Substitutions in a minibinder designed against TusB

The starting design was a helical minibinder of 66 residues, modelled against the sulfurtransferase complex subunit TusB. Its first, second and fourth helices gathered around one helix of the target and reached onto the neighbouring strands and loops.

Target sequence: MKPILHIVKNTNDMQAIDIIKRQAMDNAYGVTVVFIHNIESLPSISNARICVLREAILDKTTSFNNTPEAELIDYTDMLNMVFSVESVTVW

Starting binder sequence: SAWEEFLRFLREQGAKNVEEFFKKVKSDPGLKSKVVNRLRELFEQIDEEDKPAVREFFRRLKEALQ

Predicted complex (target, then binder):
């Protein structure tokens, strides 16, 4: 399994989300997605680890209870992921 | 993108995690200069909406170098 990190600026970037969904369905990849700003609502992505940067949600904190699998992380957590994965894509 | 180039630069330095990366930076003035220059370039090229993330990285680098 190849660990892959996607950093996504905007929860409404449907092209990025579609590509990530296709990668997450492939058993060859371990997919993690970090949303870093412009968080209006979190998409559901099967078989992916969904993370939200804590700094990104300061203005809109209540709507994220709809995605119980989402993890709140800080910049250190995100950077540690950057160092540990096989590839990083920024959308 | 400027983000991807910067993150690739970080990954190329051989550290396993953030702690190890900052140890390398603290002990290697050449690497420190490269990191600061790359952060400056990233900050200049990146959209305004992304600048808070770059400022946070500068802040953590500054803390690590104390």
């Amino acid at each position: 399994m190849k660990p892959i990190l996607h950093i996504v600026k905007n929860t409404n970037d449907m092209q990025a989300i579609d590509i990530i969904k296709r990668q997450a369905m492939d058993n060859a990849y371990g997919v993690t997605v970090v949303f870093i700003h412009n968080i209006e609502s979190l998409p559901s992505i099967s078989n992916a680890r969904i993370c939200v940067l804590r700094e990104a949600i300061l203005d809109k904190t209540t709507s994220f209870n709809n995605t119980p699998e989402a993890e709140l992380i800080d910049y250190t957590d995100m950077l540690n992921m950057v160092f540990s994965v096989e590839s990083v894509t920024v959308w | 993108s400027a983000w991807e180039e910067f993150l690739r630069f970080l990954r190329e330095q051989g550290a396993k995690n953030v702690e190890e990366f900052f140890k390398k930076v603290k002990s290697d003035p050449g690497l420190k200069s490269k990191v600061v220059n790359r952060l400056r370039e990233l900050f200049e090229q990146i959209d305004e909406e992304d600048k808070p993330a770059v400022r946070e990285f500068f802040r953590r680098l500054k803390e690590a170098l104390q």

Binder helix 1 lay against the target's Val82, Phe83, Val88 and Val90. Helix 2 met the target's Leu79, Asn80 and Phe83, while helix 4 ran from its Lys9 and His37 across to Tyr75, Thr76 and Leu79. All structures and outcomes here were computed, and none was measured in an experiment. Each variant was built on the current lead, the best design up to that point.

When the binder's Asp50→Asn substitution was made, binding was predicted to be worse than in the starting design. Asp50, on helix 4, had formed a salt bridge with target Lys9 and a hydrogen bond to target His37. The variant could not be placed reliably on the target. Asparagine keeps the shape of aspartate without its charge, which suggested that the charge mattered.

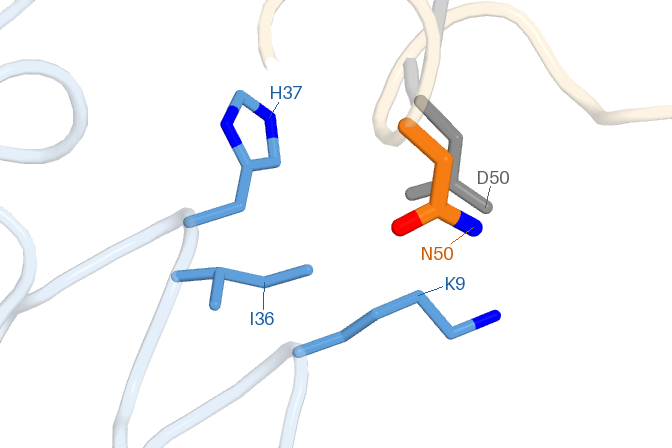
Asp50→Asn near target Lys9, Ile36 and His37, with the old side chain gray, the new one orange and target residues blue. The close-ups each come from a single predicted structure, whose polar contacts are dashed; the description keeps to bonds found in a majority of the models.

The computed effect of Arg60→Ala was roughly flat, so the starting design remained the current lead. Arg60, also on helix 4, had hydrogen-bonded to target Thr76, whereas alanine made no consistent contact. Elsewhere, binder Glu49 gained a hydrogen bond to target His37. The bond to Thr76 was apparently dispensable, or its loss was offset.

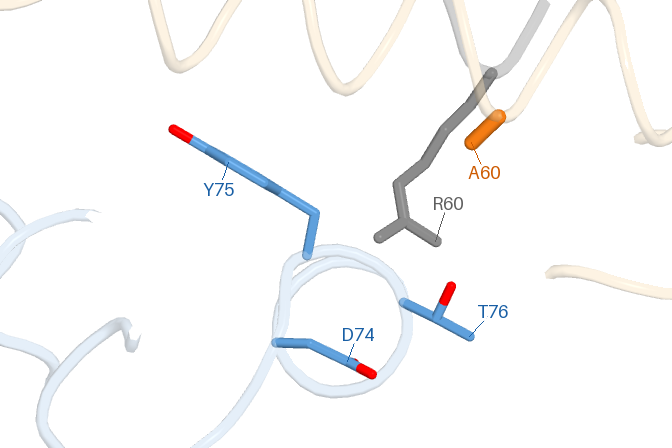
Arg60→Ala beside target Asp74, Tyr75 and Thr76.

Next came Glu49→Gln, which lowered the predicted affinity. Glu49 had rested against target His37 from helix 4, and with glutamine the binder's placement became uncertain. Loss of charge may have been responsible, though the contact with His37 alone did not explain the result.

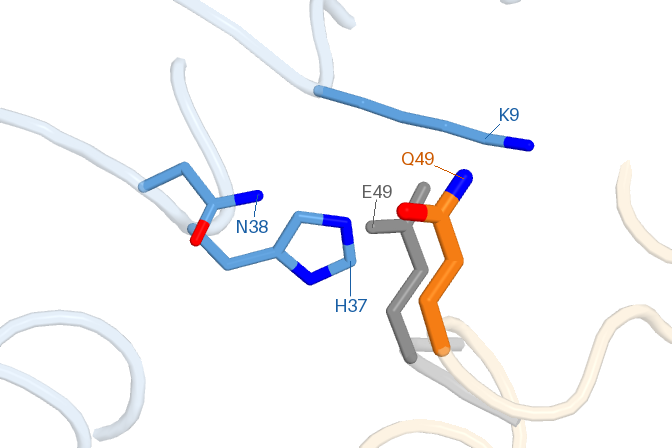
Glu49→Gln beside target Lys9, His37 and Asn38.

Carrying Leu7→Phe, the design was predicted to be a stronger binder, and it became the current lead. Leucine on helix 1 had touched only target Val82. Phenylalanine kept that contact and also reached the target's Ile7 and Val90, so the larger ring probably filled this hydrophobic patch more completely.

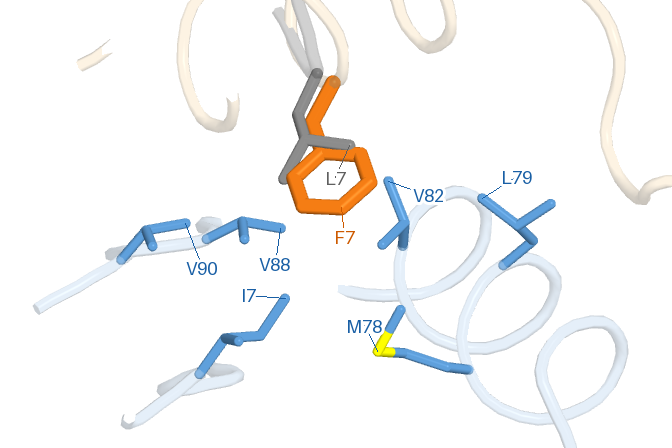
Leu7→Phe among target Ile7, Val82, Val88 and Val90.

The modelled affinity of the variant with Phe7→Arg and Val18→Ala was far lower than the current lead's, and no dependable arrangement emerged. Arginine brought a charge to the position facing the hydrophobic patch. Alanine shortened a helix 2 side chain that had nestled against target Thr76, Leu79, Asn80 and Phe83. Either substitution could have done the damage.

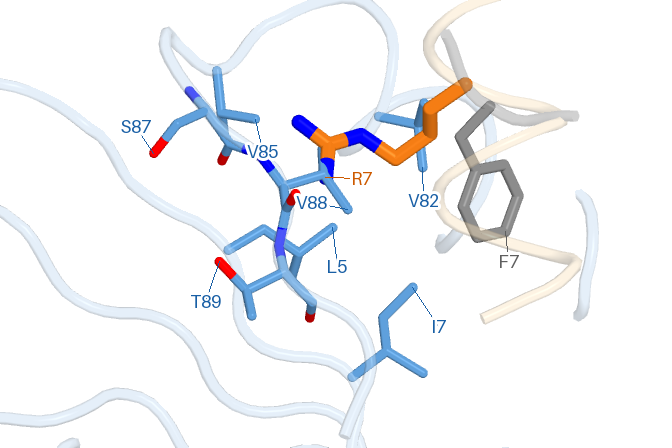
Phe7→Arg, with the variant laid onto the earlier design's pose, near target Ile7, Val82 and Val88.

When Phe7→Leu and Lys16→Leu were made together, the binder was expected to bind worse. Back at position 7, leucine held target Val82 but lost Ile7 and Val90. Binder position 16, in a loop, only grazed target Phe83 with either side chain. Losing the ring was the likelier cause, in keeping with the earlier gain from Leu7→Phe alone.

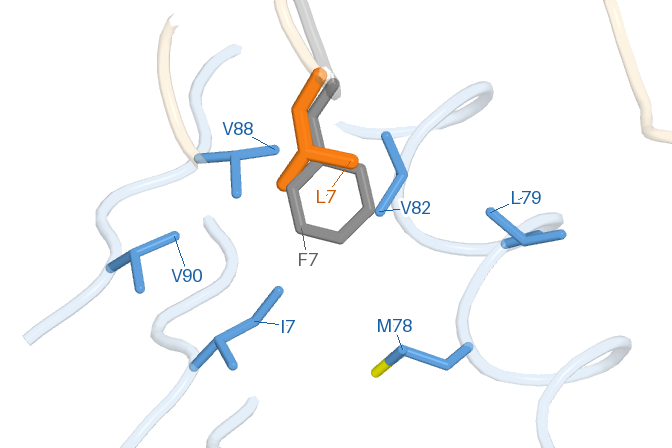
Phe7→Leu among target Ile7, Val82, Val88 and Val90.

Computed against the current lead, Glu4→His with Asp47→Tyr was strongly negative for binding. Glu4, on helix 1, had lain against target Val90 and hydrogen-bonded to its backbone, while Asp47, in a binder loop, only brushed target Lys9. The variant had no well-defined position on the target. Glu4 had more to lose, but the two effects could not be separated.

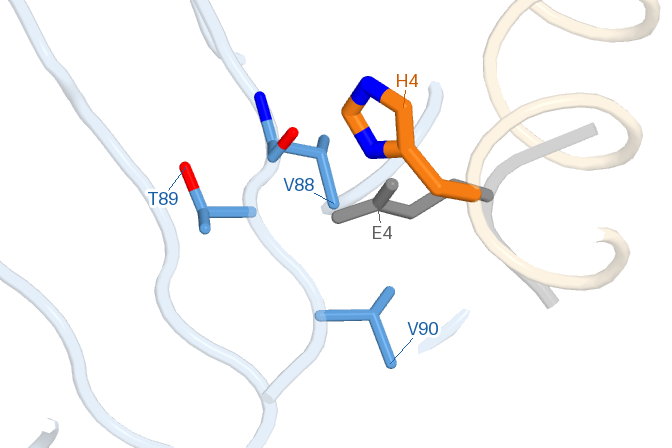
Glu4→His beside target Val88, Thr89 and Val90.

The next substitution, Arg11→Lys, raised the predicted affinity and was carried forward. From helix 1, arginine had hydrogen-bonded to the backbone of target Val82, Val85 and Glu86. Lysine gave up the bond to Glu86 but kept the others and still leaned on Val82. Backbone carbonyls exposed at the end of a helix generally suit a positive group, and lysine's compact tip may have fitted better, though the contacts did not show why.

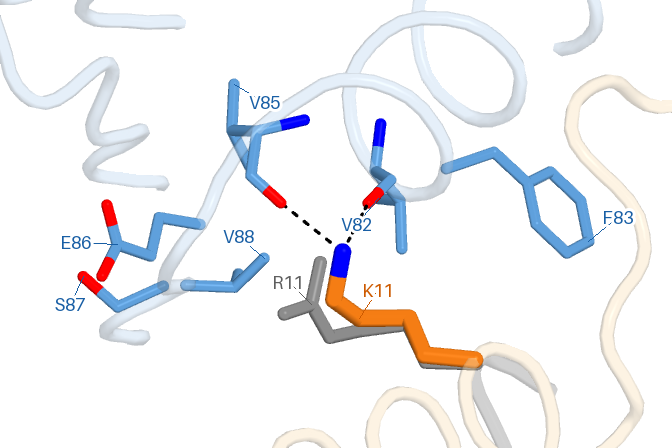
Arg11→Lys near target Val82, Phe83, Val85 and Glu86.

With Glu49→Arg and Ala53→Leu, the design was modelled as a stronger binder and took over as the current lead. On helix 4, Arg49 stayed against target His37 and traded glutamate's hydrogen bond to target Asn38 for one to Asn10. Binder Leu53 touched target Tyr75, as alanine had, and made a backbone hydrogen bond to it. The binder's Phe57 and Arg60 also came against Tyr75, while its Val18 lost touch with target Phe83. Fuller burial of the tyrosine plausibly helped, but neither substitution was tested alone.

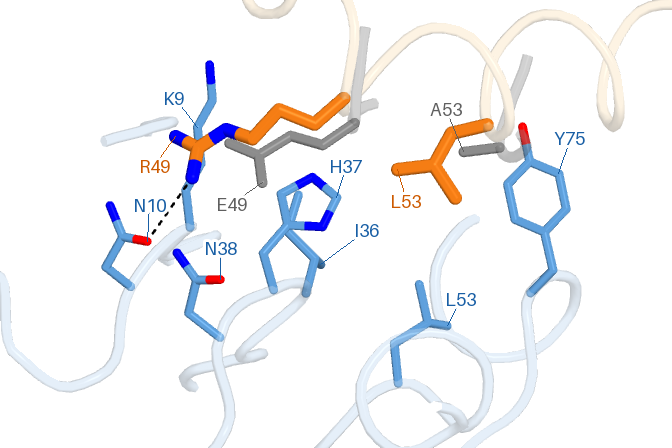
Glu49→Arg and Ala53→Leu near target Asn10, His37, Asn38 and Tyr75.

The predicted affinity of the variant with Lys32→Ala and Arg60→Met was higher, and both substitutions were kept. Binder position 32, on helix 3, had no lasting contact with the target before or after. Met60 dropped the hydrogen bond to target Thr76, stayed on Tyr75 and added Leu79, and binder Val18 regained target Phe83. Since simply removing Arg60 had earlier changed little, methionine's added hydrophobic contact was a reasonable explanation, although an indirect effect of Ala32 remained possible.

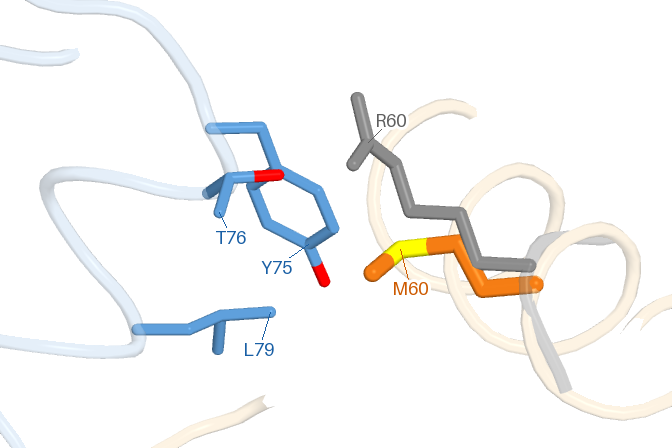
Arg60→Met beside target Tyr75, Thr76 and Leu79.

When Ala15→Trp was made, the binder was predicted to bind far worse. Alanine sat in the loop between binder helices 1 and 2, just skimming target Phe83, and the variant found no convincing fit. There was probably too little room for so large a ring.

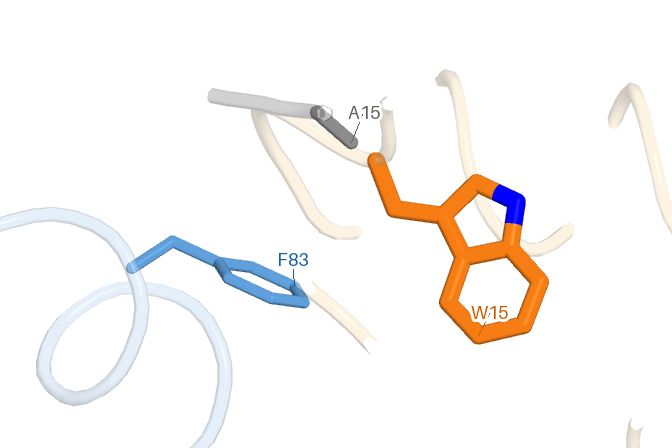
Ala15→Trp beside target Phe83.

The computed outcome of Asn17→Trp was strongly negative for binding. Asn17, in the same loop, had made only glancing contact with target Asn80 and Phe83, and again the binder could not be positioned reliably. Tryptophan may have crowded the interface or disturbed the turn into helix 2, as asparagine often stabilizes the start of a helix.

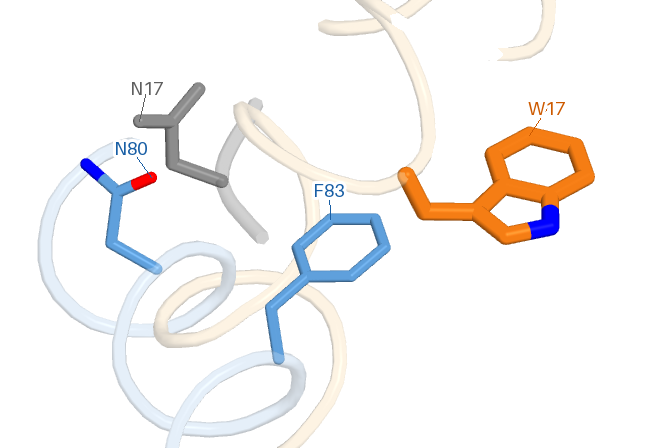
Asn17→Trp, with the variant laid onto the earlier design's pose, near target Asn80 and Phe83.

Then came Ser1→Asp with Arg49→Leu, which lowered the expected affinity. The binder's first residue stayed at the fringe of target Val90 in either form. Leu49 still lay against target His37 but could not hydrogen-bond to Asn10. That loss was the more visible explanation, though a contribution from Asp1 could not be excluded.

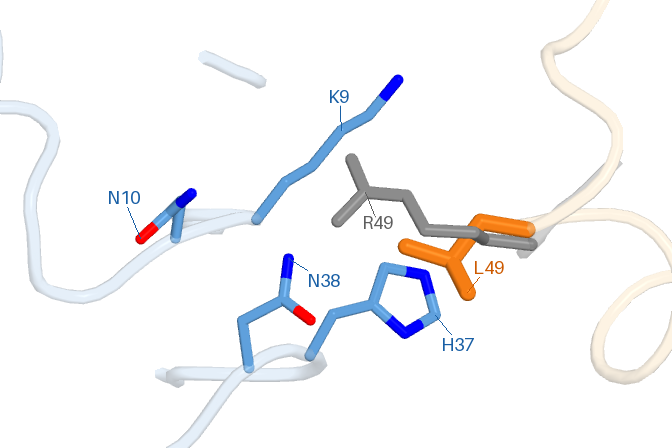
Arg49→Leu near target Lys9, Asn10, His37 and Asn38.

Carrying Val18→Tyr, the design was predicted to be a far weaker binder than the current lead. Valine had fitted against target Leu79, Asn80 and Phe83. Tyrosine kept Leu79 and the backbone hydrogen bond to Asn80, but exchanged the packing against Asn80 and Phe83 for contact with Thr76. The ring was presumably too big for valine's niche.

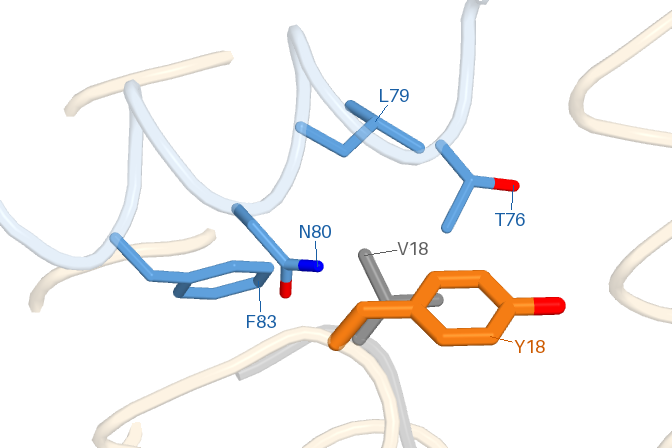
Val18→Tyr among target Thr76, Leu79, Asn80 and Phe83.

For the variant with Phe7→Ile and Lys11→Asn, the modelled affinity was far lower. Isoleucine held target Val82, Val88 and Val90 but no longer reached the target's Ile7. Asparagine kept lysine's hydrogen bonds while leaning on target Val88 instead of Val82. The whole binder shifted, its Glu4 losing target Thr89 and the bond to Val90, and its Arg49 losing the bond to target Asn10. The shorter side chains may have drawn helix 1 out of position, though their separate roles were unclear.

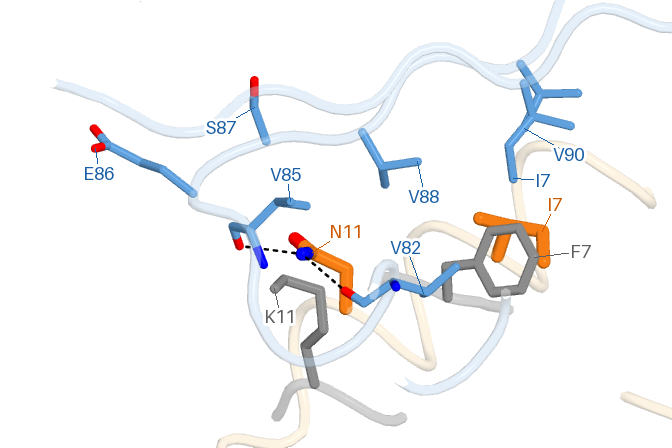
Phe7→Ile and Lys11→Asn near target Ile7, Val82, Val85, Val88 and Val90.

When Glu4→Lys was made, binding was expected to be far worse. Glutamate had rested on target Thr89 and Val90 and hydrogen-bonded to the Val90 backbone, whereas lysine found no stable partner. A carboxylate can accept a hydrogen bond from a backbone NH and lysine's charged tip cannot, so this strand probably called for a well-placed acceptor.

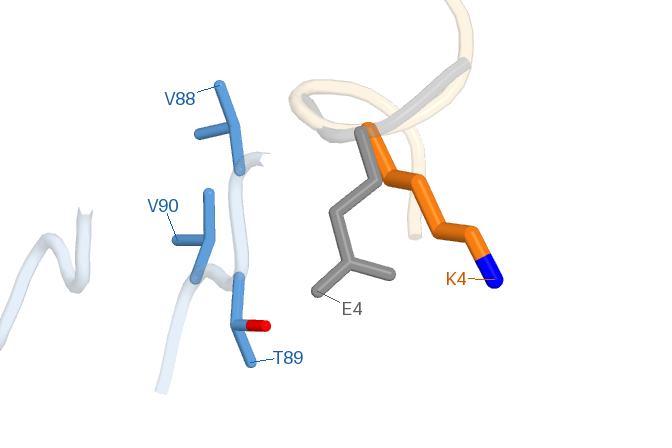
Glu4→Lys beside target Val88, Thr89 and Val90.

The best design overall carried Leu7→Phe, Arg11→Lys, Lys32→Ala, Glu49→Arg, Ala53→Leu and Arg60→Met. It was predicted to bind far better than the starting design, and its interface was modelled with confidence.

Final binder sequence: SAWEEFFRFLKEQGAKNVEEFFKKVKSDPGLASKVVNRLRELFEQIDERDKPLVREFFRMLKEALQ

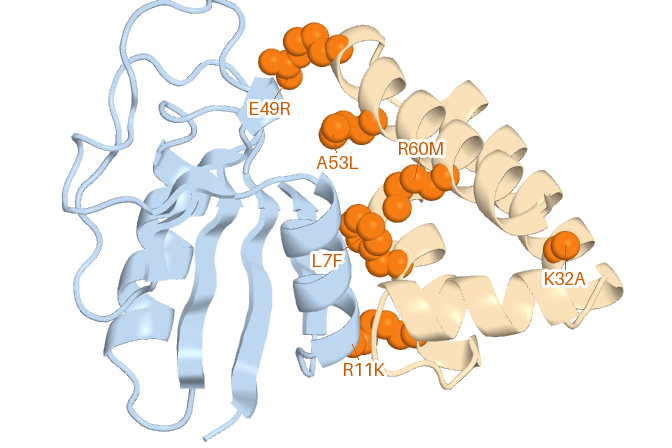
The final complex, with the target pale blue, the binder pale orange and side chains that differ from the start as orange spheres.

Against TusB, the predictions favored a hydrophobic core with polar anchors at its edges. On binder helix 1, that meant an aromatic Phe7 reaching target Ile7 and the nearby valines, flanked by Trp3 on target Val90 and Leu10 on target Phe83. Helix 2 supplied a compact Val18 and Phe21 against that same Phe83. On helix 4, the nonpolar Leu53, Phe57 and Met60 together covered target Tyr75 and Leu79. The favored binder anchors were Glu4 and Lys11 for the target's backbone, a negatively charged Asp50 for its Lys9 and His37, and a long charged residue at position 49, where arginine reached target Asn10.

The predictions argued against neutralizing the binder's Asp50, reversing the charge of Glu4, and putting bulky aromatics at positions 15, 17 or 18. Partly on the evidence of paired substitutions, they also disfavored smaller or charged residues at position 7 and uncharged ones at position 49.